Engineer: The target is an antibiotic biosynthesis monooxygenase from the Terrabacteria group: MTTMFVRHKVNDYGQWKRAYDEVASVRKAKGVTAASVHRDAKDPNTIIITHQFQNLDAAMAFANSEDLKSAMMKAGVSGPPEFWFSEDIERTPY

The starting antibody Fv, with heavy (HC) and light (LC) chains each numbered sequentially, is: VH: QVQLQQPGAELVRPGASVKLSCKASGYGANLAVLNWFKQRPDQGLEWIGRIIMVISSTHYNQKFKDKAILTVDRSSSTAYMQLSSLTSEDSAVYYCTRLRYDDGANKILDYWGQGTSVTVSS VL: DVVMTQTPLSLPVSLGDQASISCRSSQTLVNSNGNTLLHWYLQKPGQSPKLLIYKVSNRESGVPDRFSGSGSGTDFTLKISRVEAEDLGVYFCSQSLQYPYTFGGGTKLEIK

Backbone model:
């Protein structure tokens, strides 16, 4: 399993969140199996997102897709996004 | 929209090393997956390897594992291929090319740099 | 390694002729999603390869409709319905199913 982390700035959280929510079915169709959305504690217009995929190829295909590029532009992403790709090791609920 | 810039030519001595650059520019340049090819008229196009720029992850053709080293400078969005222990067999045009993911994970080499002509002469 | 075999090696034509180029792979090129990862490129003199056709029959954006691809299994064909001067160069088939990615030896389309 692969988790892709994305951090980027947005012009307006409400605008971004509406646009993000509108494309949930596209994320699922592109192989996203789970997602989380976080606002930076210091700058609430900096958003941190996680998307889970079966493998690295699926994550790279999504990250390089025209669908994601178009969605970020439409949602008002205002700076260059940063990406991290990781192998999932464990998840522990307490 | 990713563009790939390569220098036109390199003249090098036998036994030396050369470091070929491929500068990616445009939206998503650091997310690029770049593949390198060697082209000689008598041997066609040979895949050397690929690098995933954002994580510096490489995969090599076994034939080139002791000849080529792929690296990236993410701050300049530039990929490099270092060729070592050069001989006349290394005289070729070297291309970097972008991998496009079509309809999911279908991999297609859709855009090629202009190529660097390497001449190894004694 | 997947071996890609092209025929003919040289294809002399007159402008306006039909042209047909064959490519054979040493194995099927179908991935787990049912897509056939066979592609065609044109390399004009002094230029880098340019993608023409991807996944057997899909024309890349900006490629004229006189170019068509077909085939299945291990046998593939690129056709040019009416050759124009801008079509001259070396045509390659390629596979991206598995490493190492491999190309055919090329077919030179040239004027008689």
């Amino acid at each position: 399993m692969t988790t892709m982390f994305v951090r980027h700035k947005v012009n307006d959280y409400g605008q971004w969140k509406r646009a993000y929510d509108e494309v949930a079915s596209v994320r699922k169709a592109k192989g996203v199996t789970a997602a989380s959305v976080h606002r930076d504690a210091k700058d609430p217009n900096t958003i941190i997102i996680t998307h889970q995929f079966q493998n690295l190829d699926a994550a790279m295909a999504f990250a390089n897709s025209e669908d994601l590029k178009s969605a970020m532009m439409k949602a008002g992403v205002s700076g260059p996004p940063e990406f991290w790709f990781s192998e999932d090791i464990e998840r522990t609920p307490y | 929209q990713v563009q790939l810039q390569q220098p036109g030519a390199e003249l090098v001595r036998p036994g030396a090393s050369v470091k070929l650059s491929c500068k990616a520019s445009g939206y998503g340049a650091n997310l690029a997956v770049l593949n390198w090819f060697k082209q000689r008229p008598d041997q066609g196009l040979e895949w050397i390897g690929r690098i995933i720029m954002v994580i510096s992850s490489t995969h090599y053709n076994q034939k080139f594992k002791d000849k080529a080293i792929l690296t990236v400078d993410r701050s300049s969005s530039t990929a490099y291929m270092q060729l070592s222990s050069l001989t006349s067999e290394d005289s070729a045009v070297y291309y970097c090319t972008r991998l496009r993911y079509d309809d999911g994970a279908n991999k297609i080499l859709d855009y090629w740099g202009q190529g660097t002509s390497v001449t190894v002469s004694s | 390694d997947v071996v890609m075999t092209q025929t003919p090696l040289s294809l002399p034509v007159s402008l306006g002729d039909q042209a047909s180029i064959s490519c054979r792979s040493s194995q099927t090129l179908v991935n787990s999603n049912g897509n056939t990862l066979l592609h065609w490129y044109l390399q004009k003199p002094g230029q880098s390869p340019k993608l023409l056709i991807y996944k057997v029959s899909n024309r890349e954006s900006g490629v004229p409709d006189r170019f068509s691809g077909s085939g299945s299994g291990t046998d593939f064909t690129l056709k040019i319905s009416r050759v124009e001067a801008e079509d001259l160069g070396v045509y390659f088939c390629s596979q991206s199913l598995q490493y190492p990615y491999t190309f055919g030896g090329g077919t030179k389309l040239e004027i008689k």

Analyst: Every structure and binding effect here is computed, and none is measured.

Engineer: HC Tyr27 rests against target Lys69, and HC Val54 against target Phe83 and Phe85. Is HC Tyr27→Phe/Val54→Ile a predicted upgrade?

Analyst: Yes, an upgrade, and it becomes the working design. HC Phe27 keeps target Lys69, while HC Ile54 touches only target Phe85. Greater hydrophobicity may help, but the contacts don't explain the gain.

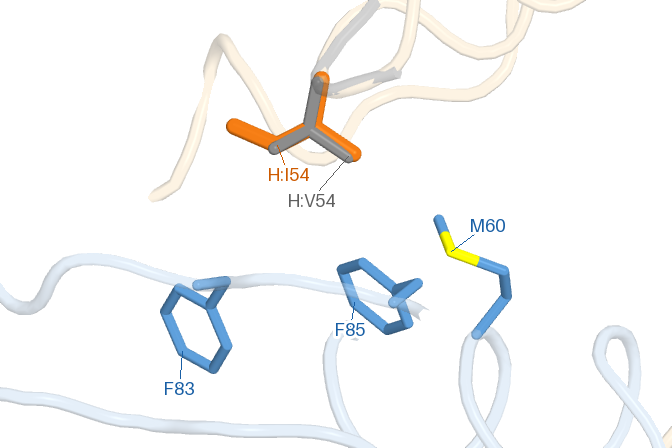
HC Val54→Ile near target Met60, Phe83 and Phe85, with the old side chain gray, the new one orange and target residues blue. Here and below, any dashes link polar atoms that lie close in one sampled model; a bond that most other predictions lack is treated as absent in the text.

Engineer: HC Phe27 touches target Lys69. HC Leu31 nestles against target Ala63, Phe83 and Phe85, its backbone hydrogen-bonding to Asn64. Does HC Phe27→Gln/Leu31→Glu weaken predicted binding?

Analyst: Yes, severely. No reliable bound arrangement emerges. Burying a carboxylate against two aromatic rings is probably costly, though losing the HC Phe27 ring may contribute.

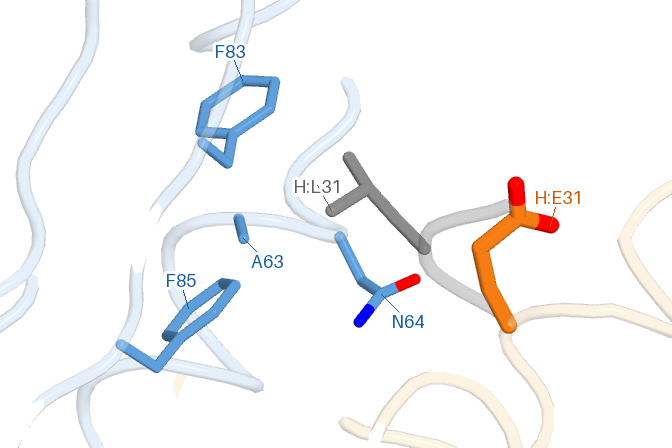
HC Leu31→Glu near target Ala63, Asn64, Phe83 and Phe85.

Engineer: HC Phe27 still meets target Lys69, and HC Gly28 has no lasting contact. Should I expect HC Phe27→Tyr/Gly28→Leu to boost binding?

Analyst: Yes, a boost is predicted, and both mutations carry forward. HC Tyr27 keeps target Lys69, while HC Leu28 reaches target Lys69, Pro81 and Phe83. Covering that largely nonpolar surface is the likeliest benefit, although the leucine isn't tested alone.

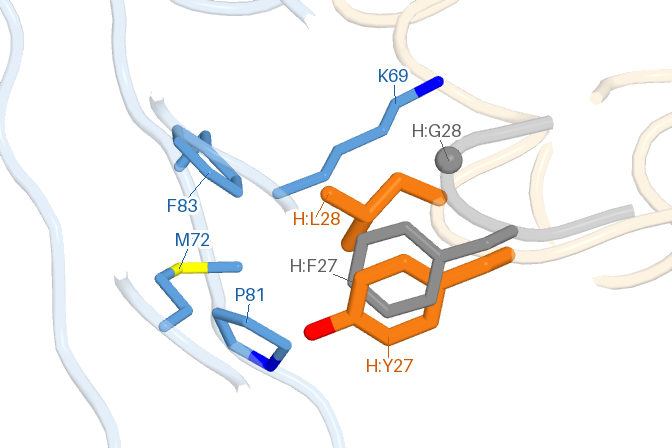
HC Phe27→Tyr/Gly28→Leu near target Lys69, Met72, Pro81 and Phe83.

Engineer: HC Leu31 contacts target Ala63, Asn64 and both phenylalanines, and HC Ile54 touches target Phe85. Does HC Leu31→Ala/Ile54→Val improve modelled binding?

Analyst: No, it's a large regression, with no dependable placement on the target. The starting design accommodates HC Val54, so suspicion falls on the alanine, probably too short to fill the leucine's space.

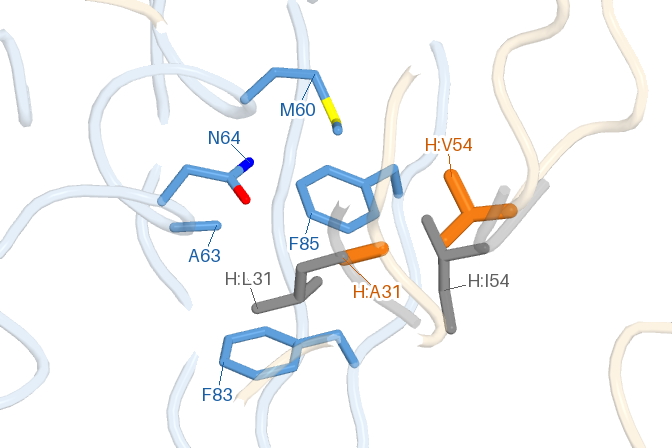
HC Leu31→Ala/Ile54→Val near target Met60, Ala63, Asn64, Phe83 and Phe85.

Engineer: HC Tyr27 lies against target Lys69, and HC Ile54 against target Phe85. Is HC Tyr27→His/Ile54→Trp a poorer binder than the working design?

Analyst: Yes, much poorer in the prediction. HC His27 retains target Lys69. HC Trp54 touches target Glu82, Phe83 and Phe85 and hydrogen-bonds to the Phe83 backbone, while HC Asp103 gains a salt bridge with target Lys30. However, HC Ile55 loses target Phe85, so the bulky indole may displace its neighbor.

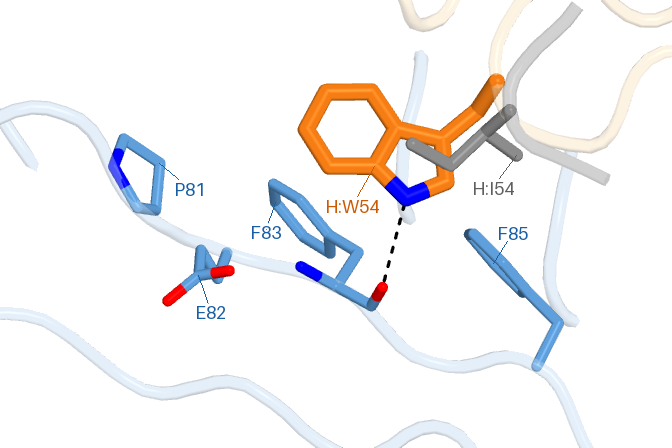
HC Ile54→Trp near target Pro81, Glu82, Phe83 and Phe85.

Engineer: HC Ile52 sits on target Met60, and HC Tyr27 on target Lys69. Is HC Tyr27→Leu/Ile52→Ser likely to make the binder stickier?

Analyst: No, expect it to be far less sticky, and its position is uncertain. Serine offers a methionine little nonpolar surface, and leucine lacks a flat ring to lay along a lysine. Either could be responsible.

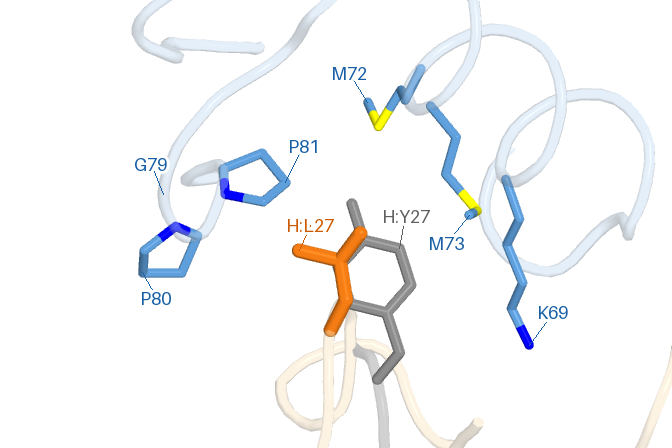
HC Tyr27→Leu near target Lys69, Met72, Met73 and Pro81.

Engineer: In CDR-H3, HC Tyr101 covers target Met60 and Ala61, and HC Lys107 forms a salt bridge with target Asp57. Is HC Tyr101→Met/Lys107→Arg an upgrade?

Analyst: No, a large predicted downgrade. Both replacements keep those contacts, and HC Ile54 adds target Met60. But HC Arg98 now lies near target Lys69, so repulsion may hurt, as may trading a rigid ring for a flexible chain.

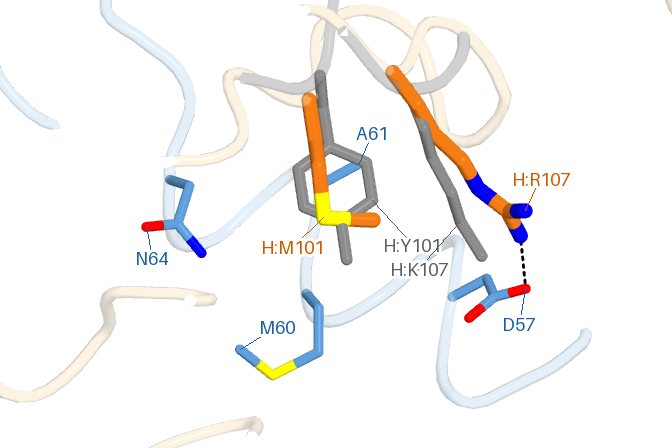
HC Tyr101→Met/Lys107→Arg near target Asp57, Met60, Ala61 and Asn64.

Engineer: HC Leu31 sits among target Ala63, Asn64, Phe83 and Phe85, while HC Ala32 just grazes target Asn64. Does HC Leu31→Tyr/Ala32→Pro weaken binding?

Analyst: Yes, predicted binding falls sharply, and no convincing complex forms. Tyrosine may be too large here, or proline may distort the backbone beside the hydrogen bond to target Asn64.

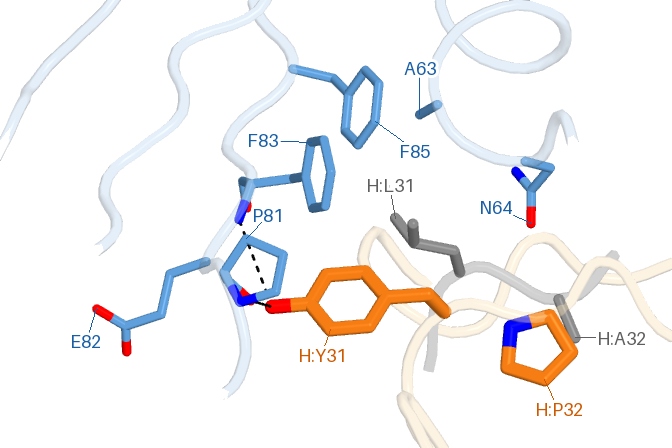
HC Leu31→Tyr/Ala32→Pro near target Ala63, Asn64, Phe83 and Phe85.

Engineer: HC Leu28 touches target Lys69, Pro81 and Phe83, and HC Tyr101 touches target Met60 and Ala61. Should I expect a boost from HC Leu28→Phe/Tyr101→Ile?

Analyst: No, expect a steep decline. HC Phe28 adds target Met72, and HC Asp103 pairs with target Lys30, but HC Ile101 keeps only target Ala61. Losing the ring over target Met60 plausibly outweighs those additions, though the phenylalanine could also fit poorly.

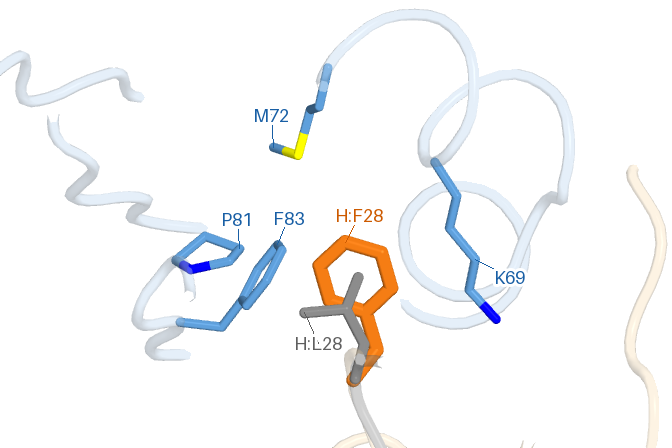
HC Leu28→Phe near target Lys69, Met72, Pro81 and Phe83.

Engineer: HC Tyr101 leans on target Met60 and Ala61, and HC Lys107 pairs with target Asp57. Does HC Tyr101→Glu/Lys107→Arg represent an improvement?

Analyst: No, a major predicted regression, without a trustworthy binding mode. The earlier variant with HC Arg107 still docks, which suggests that glutamate is especially unsuited to this nonpolar spot.

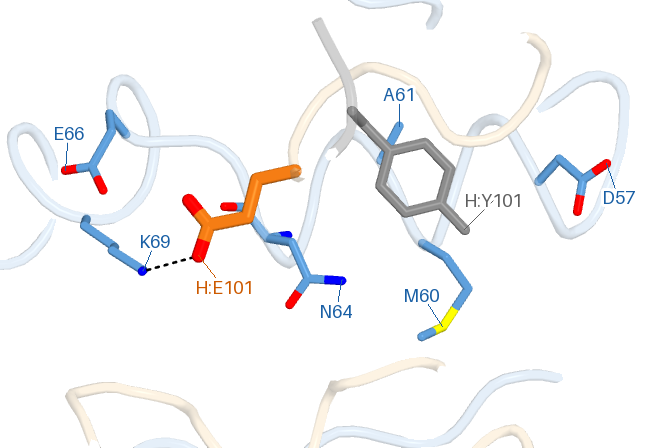
HC Tyr101→Glu near target Asp57, Met60, Ala61 and Asn64.

Engineer: HC Gly104 only brushes target Ala61, which HC Tyr101 covers along with target Met60. Is HC Tyr101→Asp/Gly104→Ser a poorer binder?

Analyst: Yes, it's predicted to be far poorer, with no settled orientation. An acid again seems a bad substitute for the ring, and replacing glycine may also strain the loop.

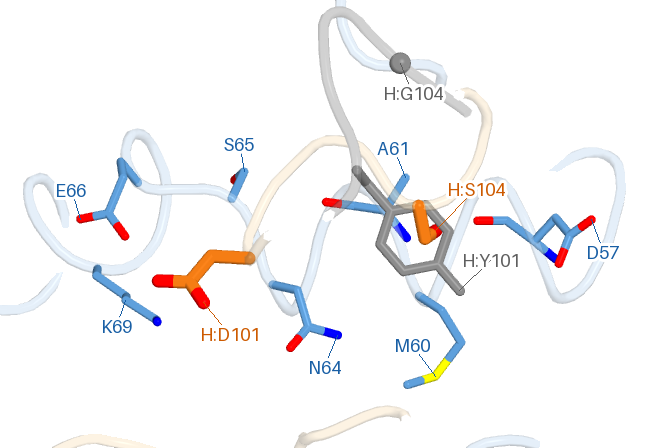
HC Tyr101→Asp/Gly104→Ser, overlaid on the earlier design's pose, near target Asp57, Met60, Ala61 and Asn64.

Engineer: HC Leu28 spans target Lys69, Pro81 and Phe83, and HC Ile54 meets target Phe85. Is HC Leu28→Gly/Ile54→Thr likely to be stickier?

Analyst: No, likely much less sticky, and the prediction can't place it reliably. Earlier designs dock with HC Gly28, so the polar threonine beside target Phe85 probably compounds the loss of the leucine.

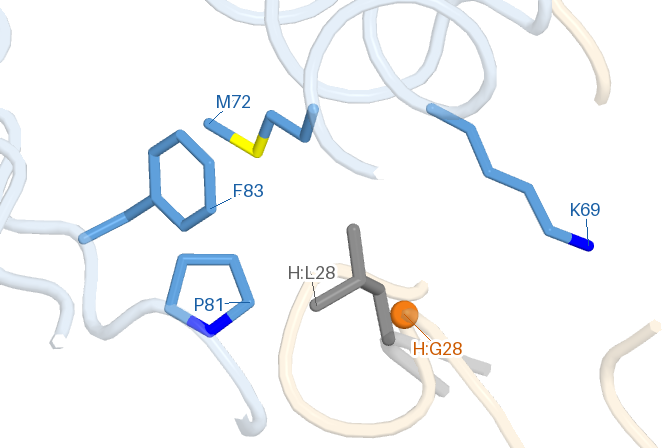
HC Leu28→Gly near target Lys69, Met72, Pro81 and Phe83.

Engineer: HC Ala105 skims target Ala61, and HC Leu31 engages target Ala63, Asn64, Phe83 and Phe85. Is HC Leu31→Val/Ala105→Pro an upgrade?

Analyst: No, a large downgrade in modelled binding. HC Val31 keeps the hydrogen bond and other contacts but loses target Phe85, and HC Pro105 makes no steady contact. Valine seems too short, although proline may also disturb CDR-H3.

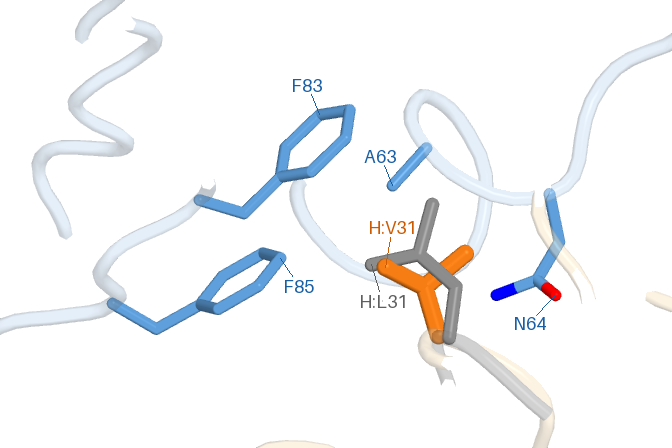
HC Leu31→Val near target Ala63, Asn64, Phe83 and Phe85.

Engineer: Neither HC Asn30 nor HC Leu99 touches the target consistently. Does HC Asn30→Phe/Leu99→Thr weaken binding?

Analyst: No, it strengthens predicted binding, and both mutations join the working design. HC Phe30 meets target Phe83, plausibly extending the hydrophobic cluster. HC Thr99 makes no steady contact but could act through loop shape. HC Asp103 also bridges to target Lys30, though much weaker predicted binders share that bridge.

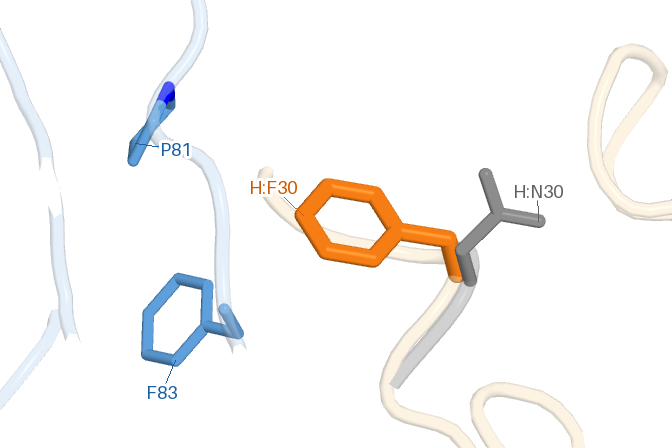
HC Asn30→Phe near target Pro81 and Phe83.

Engineer: HC Ala32 grazes target Asn64, and HC Ile55 rests on target Leu56 and Phe85. Should I expect HC Ala32→Leu/Ile55→Leu to boost binding?

Analyst: No, expect little change, so the working design stays. HC Leu32 still hardly reaches target Asn64. HC Leu55 keeps target Leu56 but loses Phe85, while HC Ile54 picks up target Phe83, perhaps compensating.

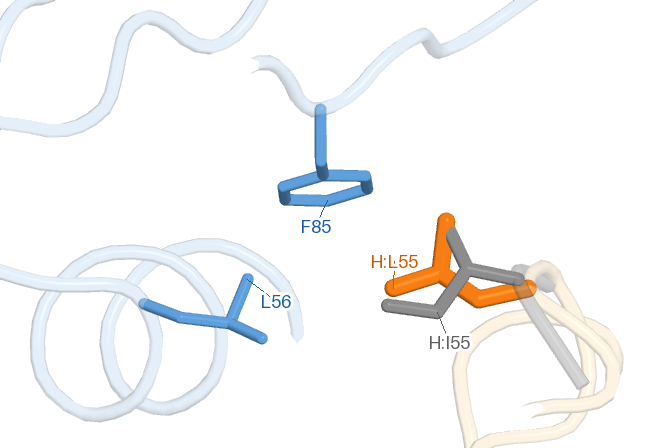
HC Ile55→Leu near target Leu56 and Phe85.

Engineer: HC Ile55 touches target Leu56 and Phe85, and HC Tyr101 now contacts target Met60, Ala61 and Asn64. Does HC Ile55→Phe/Tyr101→Phe improve binding?

Analyst: No, it's a predicted regression. HC Phe55 adds target Met60 and HC Tyr27 gains target Met72, but HC Ile52 and HC Phe101 both lose target Met60. The new ring at HC 55 may crowd them out, or the missing tyrosine hydroxyl may matter.

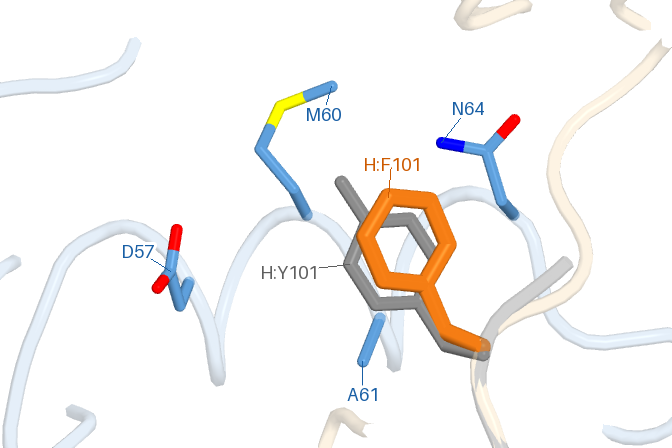
HC Tyr101→Phe near target Asp57, Met60, Ala61 and Asn64.

Engineer: Which design comes out best overall?

Analyst: The one carrying HC Gly28→Leu/Asn30→Phe/Val54→Ile/Leu99→Thr, with HC Tyr27 restored and the LC unchanged. Its interface is confidently modelled, and it's predicted to bind far better than the start: VH: QVQLQQPGAELVRPGASVKLSCKASGYLAFLAVLNWFKQRPDQGLEWIGRIIMIISSTHYNQKFKDKAILTVDRSSSTAYMQLSSLTSEDSAVYYCTRTRYDDGANKILDYWGQGTSVTVSS VL: DVVMTQTPLSLPVSLGDQASISCRSSQTLVNSNGNTLLHWYLQKPGQSPKLLIYKVSNRESGVPDRFSGSGSGTDFTLKISRVEAEDLGVYFCSQSLQYPYTFGGGTKLEIK

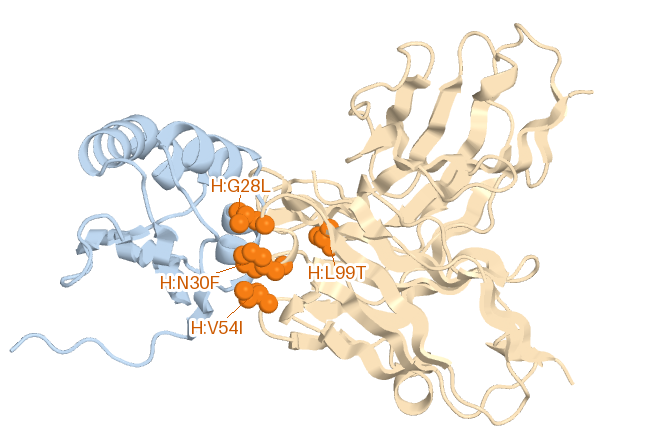
The final complex, with the target pale blue, the binder pale orange and side chains that differ from the start as orange spheres.

Engineer: What does this target want from a binder?

Analyst: The predictions favor well-fitted hydrophobic coverage, here supplied by the HC. Around target Phe83 and Phe85, they favor leucine at HC 31, with its backbone bond to target Asn64, flanked by HC Leu28 and Phe30. In CDR-H2, they favor medium aliphatic side chains at HC 52, 54 and 55, facing target Met60, Phe85 and Leu56. Tyrosine suits HC 101, over target Met60, Ala61 and Asn64, and tyrosine or phenylalanine suits HC 27, along target Lys69. HC Lys107 and Asp103 supply salt bridges to target Asp57 and Lys30.

The predictions argue against acids at HC 31 or 101, smaller or polar replacements in the hydrophobic core, large rings at HC 31, 54 or 55, and prolines at HC 32 or 105. Because mutations come in pairs, each individual preference remains an inference. Extra contacts alone are a poor guide, especially when they cost a neighbor its own.